The target is a tail protein, or possibly one domain of it. The site lies where its N-terminal helix meets several strands and loops, and it mixes hydrophobic and aromatic side chains with many acidic ones.

Target sequence: MKELLLNLETQLATVTAIQYIDEDWGQLDDYGPNPPVKWPCCLVDFADADYSEIGIDRSATPQNRQQAFGSVTFNFANRKITNSSKNAPINQKDQAYLLLGIIEEVHTKIHGFRPDANSGSLIRKSFRRVKRDDGIQQYRVIYNIGLNNV

Starting minibinder, 94 residues: SSFLDFELLDFEQERLIAHFKKFERMAENNPNVSKREFRRIRRRFRRHVRERERVRKTPDFKNNDTGSPTFREMARLREEFKRDLRDLYRLILQ

Predicted starting complex, target first:
């Protein structure tokens, strides 16, 4: 599974507009106004449900557990341009489109990608904007992946 | 079961430990950091490192038994390392 993470990060690194790629260890939420990242960033979380999923998925049907589906969460984030002028919408639009363009480029490289000989392909499950009140623009994109007999 | 396994958790913790050591050097060189609080956080971190080393020597780790209580302990340690890192960084930025 380590190789799966490394291969995903290698694919993400080909999207040169991303300035920081790391595992998600709470950089955006737990570090106050100074997250230890560069902007824009992509943070990777494997089976983020391992602490919520352990409590919930242990009640899941045995059939789902034997099929061994995992998920990979990508958090894409950028710092919003300060709105010091209400009539500077172009830079804000450019920032919004930059992150969405990054997400689309990542999708072309990740959707259908097999990061390991023992894995299925990554298939996008969901895409959503994460609403924040702290000047960070964030989208969460989740991909499912099948795993061989885990 | 998820695709998390002992190898992935072990690698992630190795990277978190490396981040902590980077912040540790920043704290050592910062006169505004409380030495008492720094030593308290560092002692807690060192305990978690010892717990990780114990897990790494178990049969459950060697056999990649992701259904075991030992696997849940390894997953908990990842969260403890995240907390150690957060607490040290906040101390530096106080």
């Amino acid at each position: 599974m380590k190789e799966l993470l490394l291969n995903l990060e290698t694919q993400l690194a080909t999207v040169t507009a991303i300035q920081y790629i790391d595992e998600d260890w709470g950089q955006l939420d737990d570090y106050g106004p100074n997250p230890p990242v560069k902007w824009p960033c992509c943070l990777v979380d494997f089976a983020d449900a391992d602490y919520s999923e352990i409590g919930i998925d242990r009640s899941a049907t045995p059939q789902n557990r034997q099929q061994a589906f995992g998920s990979v969460t990508f958090n894409f984030a950028n710092r919003k341009i300060t709105n010091s002028s209400k009539n500077a919408p172009i830079n804000q639009k450019d920032q919004a489109y930059l992150l969405l363009g990054i997400i689309e480029e990542v999708h072309t490289k990740i959707h259908g990608f097999r990061p390991d000989a023992n894995s299925g392909s990554l298939i996008r499950k969901s895409f959503r904007r994460v609403k924040r009140d702290d000047g960070i623009q964030q989208y969460r994109v989740i991909y499912n992946i099948g795993l061989n007999n885990v | 079961s998820s695709f998390l396994d002992f190898e992935l958790l072990d690698f992630e913790q190795e990277r978190l430990i490396a981040h902590f050591k980077k912040f540790e050097r920043m704290a050592e060189n910062n006169p505004n950091v409380s030495k008492r609080e720094f030593r308290r956080i560092r002692r807690r971190f060192r305990r978690h490192v010892r717990e990780r080393e114990r897990v790494r020597k178990t049969p459950d780790f060697k056999n990649n038994d992701t259904g075991s209580p030992t696997f849940r302990e390894m997953a908990r340690l990842r969260e403890e390392f995240k907390r150690d890192l957060r607490d040290l960084y906040r101390l530096i930025l106080q």

All complexes here are models, and every binding outcome is a prediction drawn from them, not a measurement. The binder meets the site with its N-terminal loop and helices 1 and 4. Each step makes replacements in the baseline, the best binder so far.

The binder's Glu12, in helix 1, lies against the target's Glu23, which shares its charge. What does p.Glu12Gln mean for binding?

Enhanced binding is predicted. Gln12 still rests against Glu23 and now hydrogen-bonds to it. The neutral amide probably turns a repulsion into an attraction while keeping the same reach. This variant becomes the baseline.

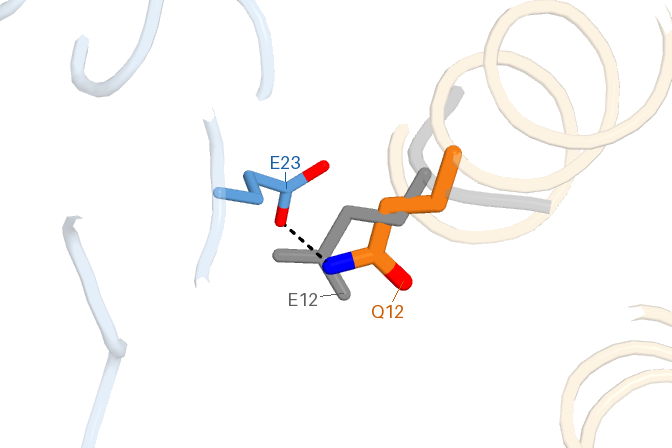
The replacement p.Glu12Gln beside the target's Glu23, with the old side chain gray, the new one orange and target residues blue. These views use one predicted model apiece and draw its polar contacts as dashes; the description keeps to bonds found in a majority of the models.

The binder's Phe11, in helix 1, lies on the target's Lys2, Leu5 and Leu6. Its Tyr89, in helix 4, touches the target's Tyr31 and Pro36 and hydrogen-bonds to the Asn34 backbone. Is p.Phe11Tyr + p.Tyr89Asp a better binder than the baseline?

No, it is predicted to be far poorer, and no reliable complex emerges. A hydroxyl may sit badly among leucines, while aspartate gives up a ring and brings negative charge to an acidic target. Either could be responsible. The baseline stands.

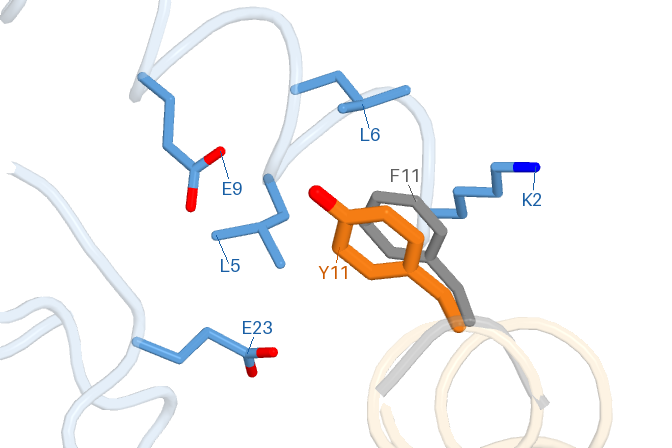
The replacement p.Phe11Tyr, laid onto the earlier pose, with the target's Lys2, Leu5, Leu6, Glu9 and Glu23.

In helix 1 the binder's Glu7 touches the target's Lys2, and in helix 4 its Leu93 touches the target's Asn34. Does p.Glu7Asp + p.Leu93Tyr hurt or help?

Neither: predicted binding is about the same. Asp7 keeps the Lys2 contact but sits near the target's like-charged Glu3, and Tyr93 only grazes Asn34. Both positions seem tolerant of these changes, which are not kept.

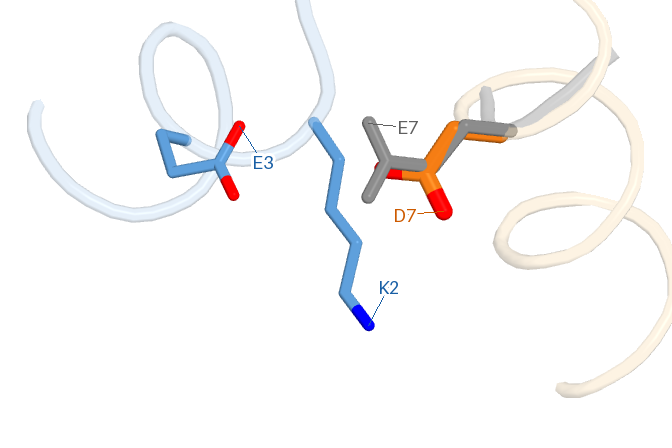
The replacement p.Glu7Asp with the target's Lys2 and Glu3.

The binder's Leu85 rests on the target's Trp25, one helical turn from the binder's Tyr89 and its contacts with the target's Tyr31, Asn34 and Pro36. Does p.Leu85Val + p.Tyr89Leu hold on as well as before?

No, it is expected to hold far less well, and it cannot be placed with confidence. Valine shortens one contact, while leucine offers neither tyrosine's flat ring nor its hydrogen bond. This step alone cannot separate the effects, and both replacements are dropped.

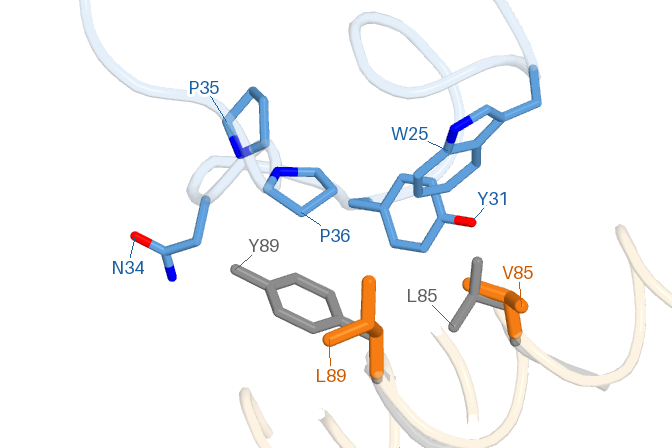
The replacements p.Leu85Val + p.Tyr89Leu with the target's Trp25, Tyr31, Asn34, Pro35 and Pro36.

The binder's Gln12 hydrogen-bonds to the target's Glu23, and its Leu85 covers the target's Trp25. Is the binder improved by p.Gln12Asn + p.Leu85Arg?

It appears not; predicted binding worsens sharply, with no dependable pose. Asparagine may be too short to reach Glu23, and arginine puts a long, charged side chain into a hydrophobic contact. The baseline is retained.

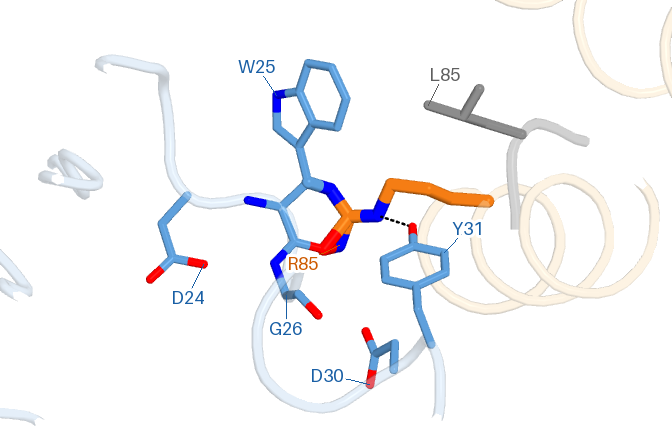
The replacement p.Leu85Arg with the target's Asp24, Trp25, Gly26, Asp30 and Tyr31.

The binder's Lys35, in helix 2, and Pro59, in helix 3, make no lasting contact with the target. What is the binding consequence of p.Lys35Arg + p.Pro59Glu?

None, or nearly none, in the prediction. The new side chains also stay clear of the target, which probably explains the result despite small contact shifts elsewhere. Neither is carried forward.

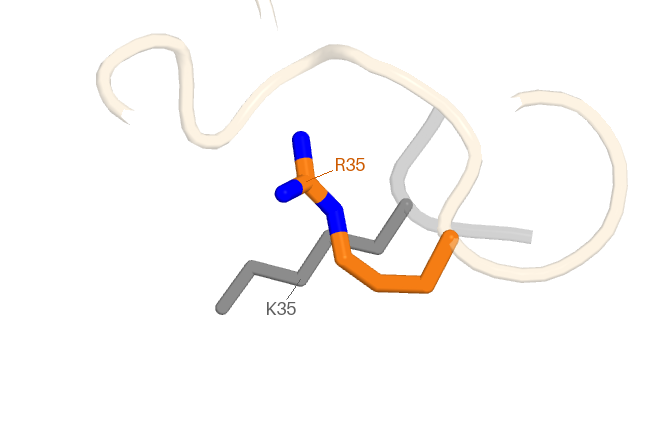
The replacement p.Lys35Arg, with no target residue close enough to draw.

The binder's Phe3, in the N-terminal loop, nestles among the target's Met1, Phe46, Ala47, Ala49, Gly70 and Leu147, while its Gln12 bonds to the target's Glu23. How does p.Phe3Leu + p.Gln12Asn affect binding?

Greatly reduced binding is predicted, and the pose is uncertain. Leucine may underfill the space the ring occupies. However, Asn12 also features in the earlier large loss, so the blame cannot be pinned on position 3. The pair is discarded.

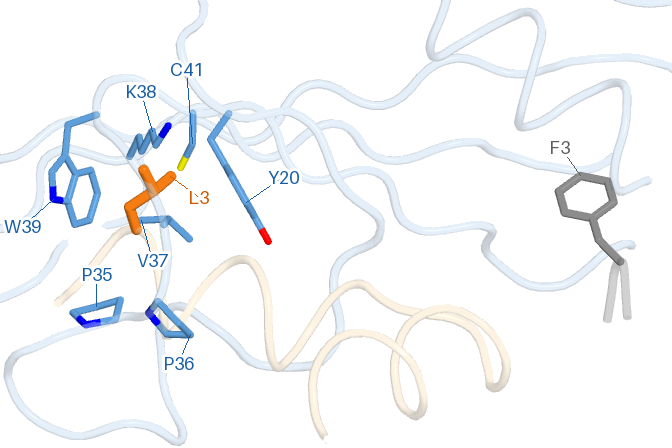
The replacement p.Phe3Leu, laid onto the earlier pose, with the target's Tyr20, Pro35, Pro36, Val37, Lys38, Trp39 and Cys41.

The binder's Lys35 is away from the interface, and its Leu85 lies on the target's Trp25. Is p.Lys35Arg + p.Leu85Val a better binder than the baseline?

No, the two are predicted to be on par, so the baseline stays. Arg35 remains out of contact, and Val85 just brushes the target's Tyr31. Since valine is tolerated here, the loss with p.Leu85Val + p.Tyr89Leu probably comes mainly from removing Tyr89.

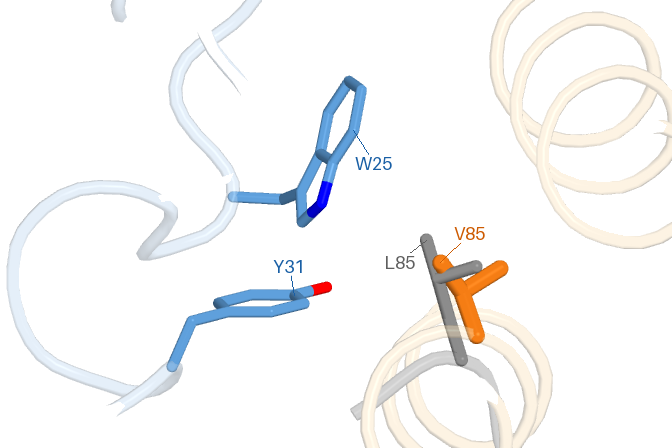
The replacement p.Leu85Val with the target's Trp25 and Tyr31.

The binder's Gln13, in helix 1, has no steady partner on the target, whereas its Leu85 touches the target's Trp25. Does p.Gln13Met + p.Leu85Val hurt or help?

It helps, according to the prediction. Val85 now settles against the target's Tyr31, and the binder's Phe3 picks up the target's Leu4, though Met13 makes no steady contact. Because Val85 brings no gain alongside Arg35, methionine may contribute indirectly, perhaps through helix packing. Both replacements enter the baseline.

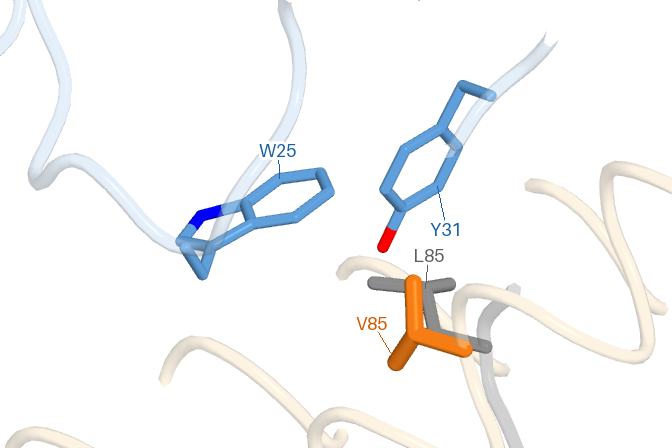
The replacement p.Leu85Val beside the target's Trp25 and Tyr31.

The binder's Arg15, in helix 1, forms salt bridges with the target's Glu9, Asp22 and Glu23. Its Tyr89 meets the target's Tyr31, Asn34 and Pro36. Does p.Arg15Val + p.Tyr89Trp grip as well as before?

No, its predicted grip is far weaker. Trp89 preserves the tyrosine's packing and backbone hydrogen bond, but Val15 merely skims the target's Asp22 and Trp25. The lost salt bridges are the likelier cause, and the variant is set aside.

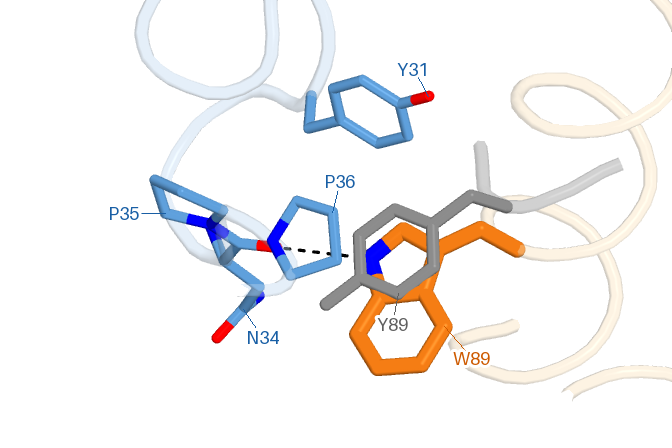
The replacement p.Tyr89Trp with the target's Tyr31, Asn34, Pro35 and Pro36.

The binder's Phe71 and Ala75 lie in helix 4, with no steady target contact. Is the binder improved by p.Phe71His + p.Ala75Leu?

It appears so in the model. Neither new residue engages the target, yet the binder's N-terminal loop gains contacts: Ser2 and the Phe3 backbone hydrogen-bond to the target's Asp48, and the binder's Leu4 meets the target's Phe46. The effect is presumably indirect, and the contacts do not reveal how it arises. The pair joins the baseline.

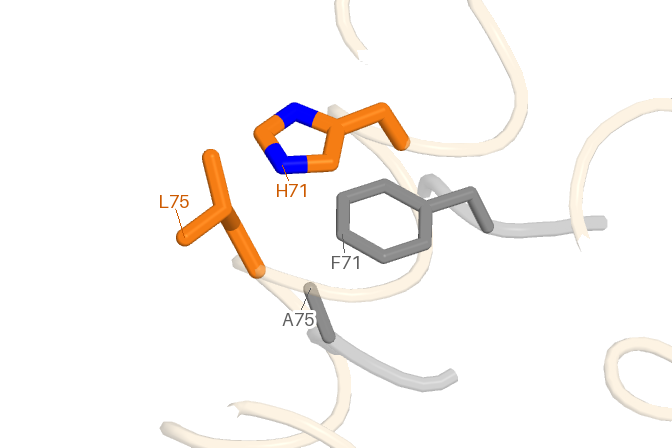
The replacements p.Phe71His + p.Ala75Leu, with no target residue close enough to draw.

The binder's Ser2 hydrogen-bonds to the target's Asp48, and its Leu16, in helix 1, leans on the target's Trp25. What follows from p.Ser2Gly + p.Leu16Phe?

Decline, and the predicted drop is large. Gly2 loses the hydrogen bond, while Phe16 touches the target's Glu23 as well as Trp25. The binder's Leu8 and Val85 lose contacts, although Leu4 and Glu7 gain some. A looser loop or crowding by the ring could explain the drop. Neither replacement is kept.

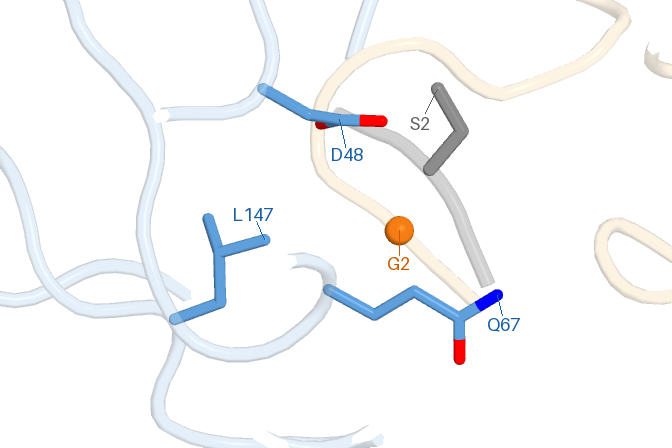
The replacement p.Ser2Gly with the target's Asp48, Gln67 and Leu147.

In helix 1, the binder's Leu8 contacts the target's Met1, Leu5 and Phe46, and its Arg15 pairs with the target's Glu9 and Glu23. What does p.Leu8Ile + p.Arg15Val do to binding?

Much reduced binding is predicted. The binder shifts, putting Ile8 on the target's Tyr20 and Val37, and Val15 on its Tyr31. A second large loss with Val15 suggests that the salt bridges help locate the helix, though isoleucine's branching may also matter. The baseline is unchanged.

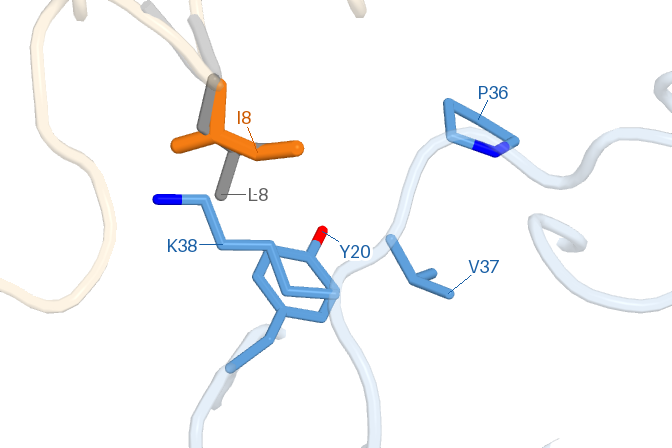
The replacement p.Leu8Ile, with the two binders superimposed, and the target's Tyr20, Pro36, Val37 and Lys38.

The binder's Arg15 bridges to the target's Glu9 and Glu23, and its Tyr89 lies against the target's Tyr31 and Pro36 while bonding to Asn34. Is p.Arg15Phe + p.Tyr89Ile a better binder than the baseline?

No, it is computed to be far poorer, with no trustworthy pose. Phenylalanine cannot form salt bridges, and isoleucine lacks both a ring and a hydrogen-bond donor, so hydrophobic bulk alone seems insufficient for this pair. The variant is dropped.

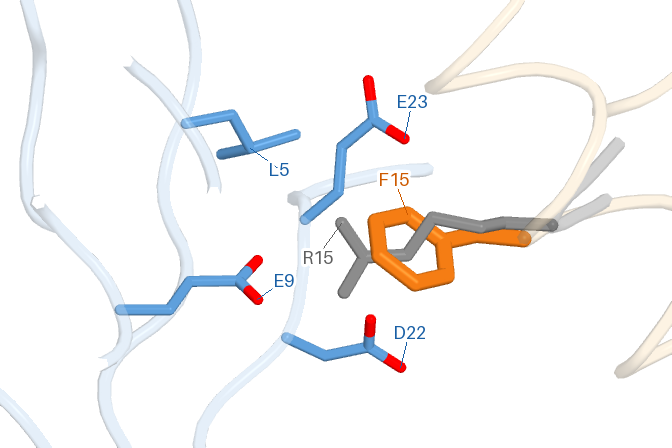
The replacement p.Arg15Phe with the target's Leu5, Glu9, Asp22 and Glu23.

The binder's Met26, in helix 1, and Lys57, in helix 2, have no regular contact with the target. Does p.Met26Glu + p.Lys57Gly hurt or help?

Neither, as predicted binding hardly moves. The new residues also stay out of contact, probably too distant for the change in charge to matter. The baseline remains.

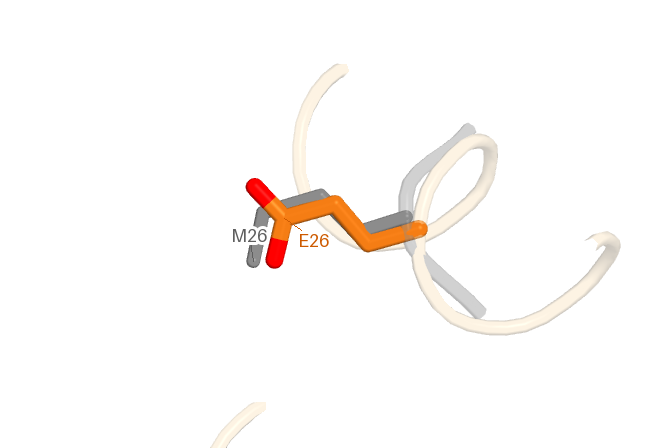
The replacement p.Met26Glu, with no target residue close enough to draw.

The binder's Gln12 hydrogen-bonds to the target's Glu23 and touches its Trp25, while the binder's Met26 lies off the interface. Does p.Gln12Met + p.Met26Gln hold on as well as before?

Yes, and it is predicted to hold even better. Met12 gives up the hydrogen bond but fits against the target's Leu5, Glu23 and Phe46, and Gln26 stays out of contact. Elsewhere the binder's Phe3 and Glu7 gain contacts, while Leu8, His19 and Val85 lose some. A long, uncharged side chain reaching hydrophobic surface plausibly explains the gain, although Met12 is not tested alone. This becomes the baseline.

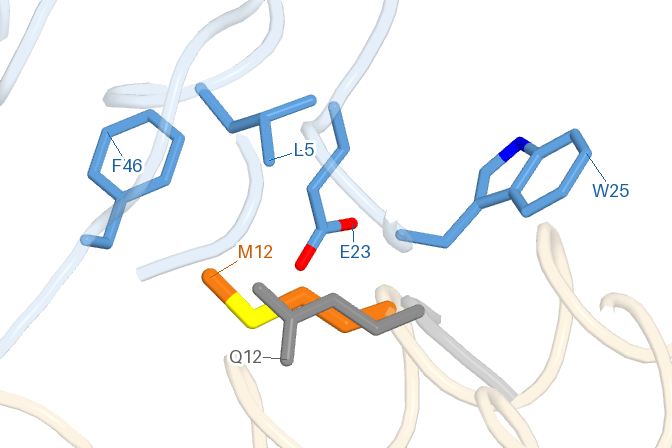
The replacement p.Gln12Met with the target's Leu5, Glu23, Trp25 and Phe46.

In helix 4, the binder's Arg78 forms salt bridges with the target's Glu23 and Asp45 and hydrogen-bonds to the Phe46 backbone. The binder's Arg86 lies on the target's Trp25, bonding to its backbone and to the target's Tyr31. Is the binder improved by p.Arg78Tyr + p.Arg86Leu?

It appears not; predicted binding worsens. Tyr78 scarcely reaches Glu23, and Leu86 rests on the target's Trp25 and Gly26 without the hydrogen bonds. Losing positive charge and hydrogen-bond donors beside an acidic surface is the likely cost. The baseline holds.

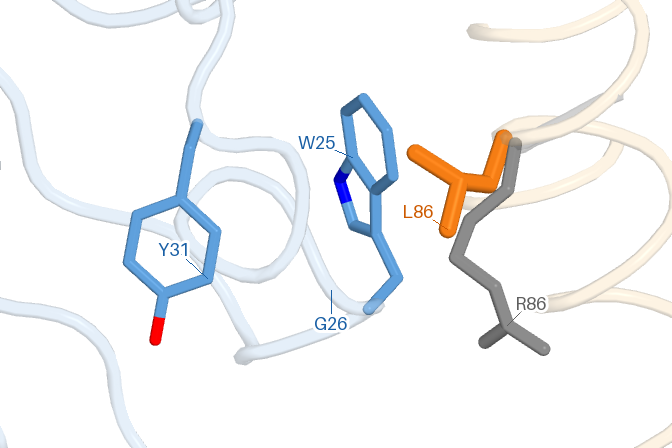
The replacement p.Arg86Leu with the target's Trp25, Gly26 and Tyr31.

The best design overall carries p.Glu12Met + p.Gln13Met + p.Met26Gln + p.Phe71His + p.Ala75Leu + p.Leu85Val relative to the start. It is predicted to bind far better, with a confidently modelled interface.

Final sequence: SSFLDFELLDFMMERLIAHFKKFERQAENNPNVSKREFRRIRRRFRRHVRERERVRKTPDFKNNDTGSPTHREMLRLREEFKRDVRDLYRLILQ

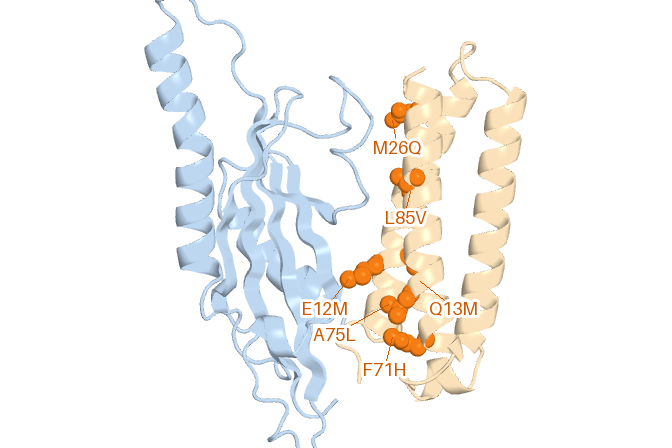
The whole final complex, with the target pale blue, the binder pale orange and side chains that differ from the start as orange spheres.

For this target, the predictions favor a binder that covers hydrophobic patches and answers the surrounding acids with positive charge. The binder's Phe3, Leu8 and Phe11 cover the target's N-terminal helix and the strand surface around Phe46, with the binder's Ser2 bonding to the target's Asp48. Position 12 favors a long, uncharged side chain such as glutamine or methionine. Arginines at binder positions 15 and 78 pair with the target's Glu9, Asp22, Glu23 and Asp45. Around the target's Trp25, the models favor the binder's Leu16, Arg86 and a modest hydrophobic residue at 85. Position 89 appears to need an aromatic hydrogen-bond donor for the target's Tyr31, Asn34 and Pro36.

The predictions argue against an acid facing the target's Glu23, against trading the interface arginines for hydrophobic residues, and against a nonaromatic residue at 89. Asparagine at 12 and arginine at 85 are also suspect. Most of these lessons rest on paired replacements, so individual roles remain inferences, and positions outside the interface can still affect predicted binding.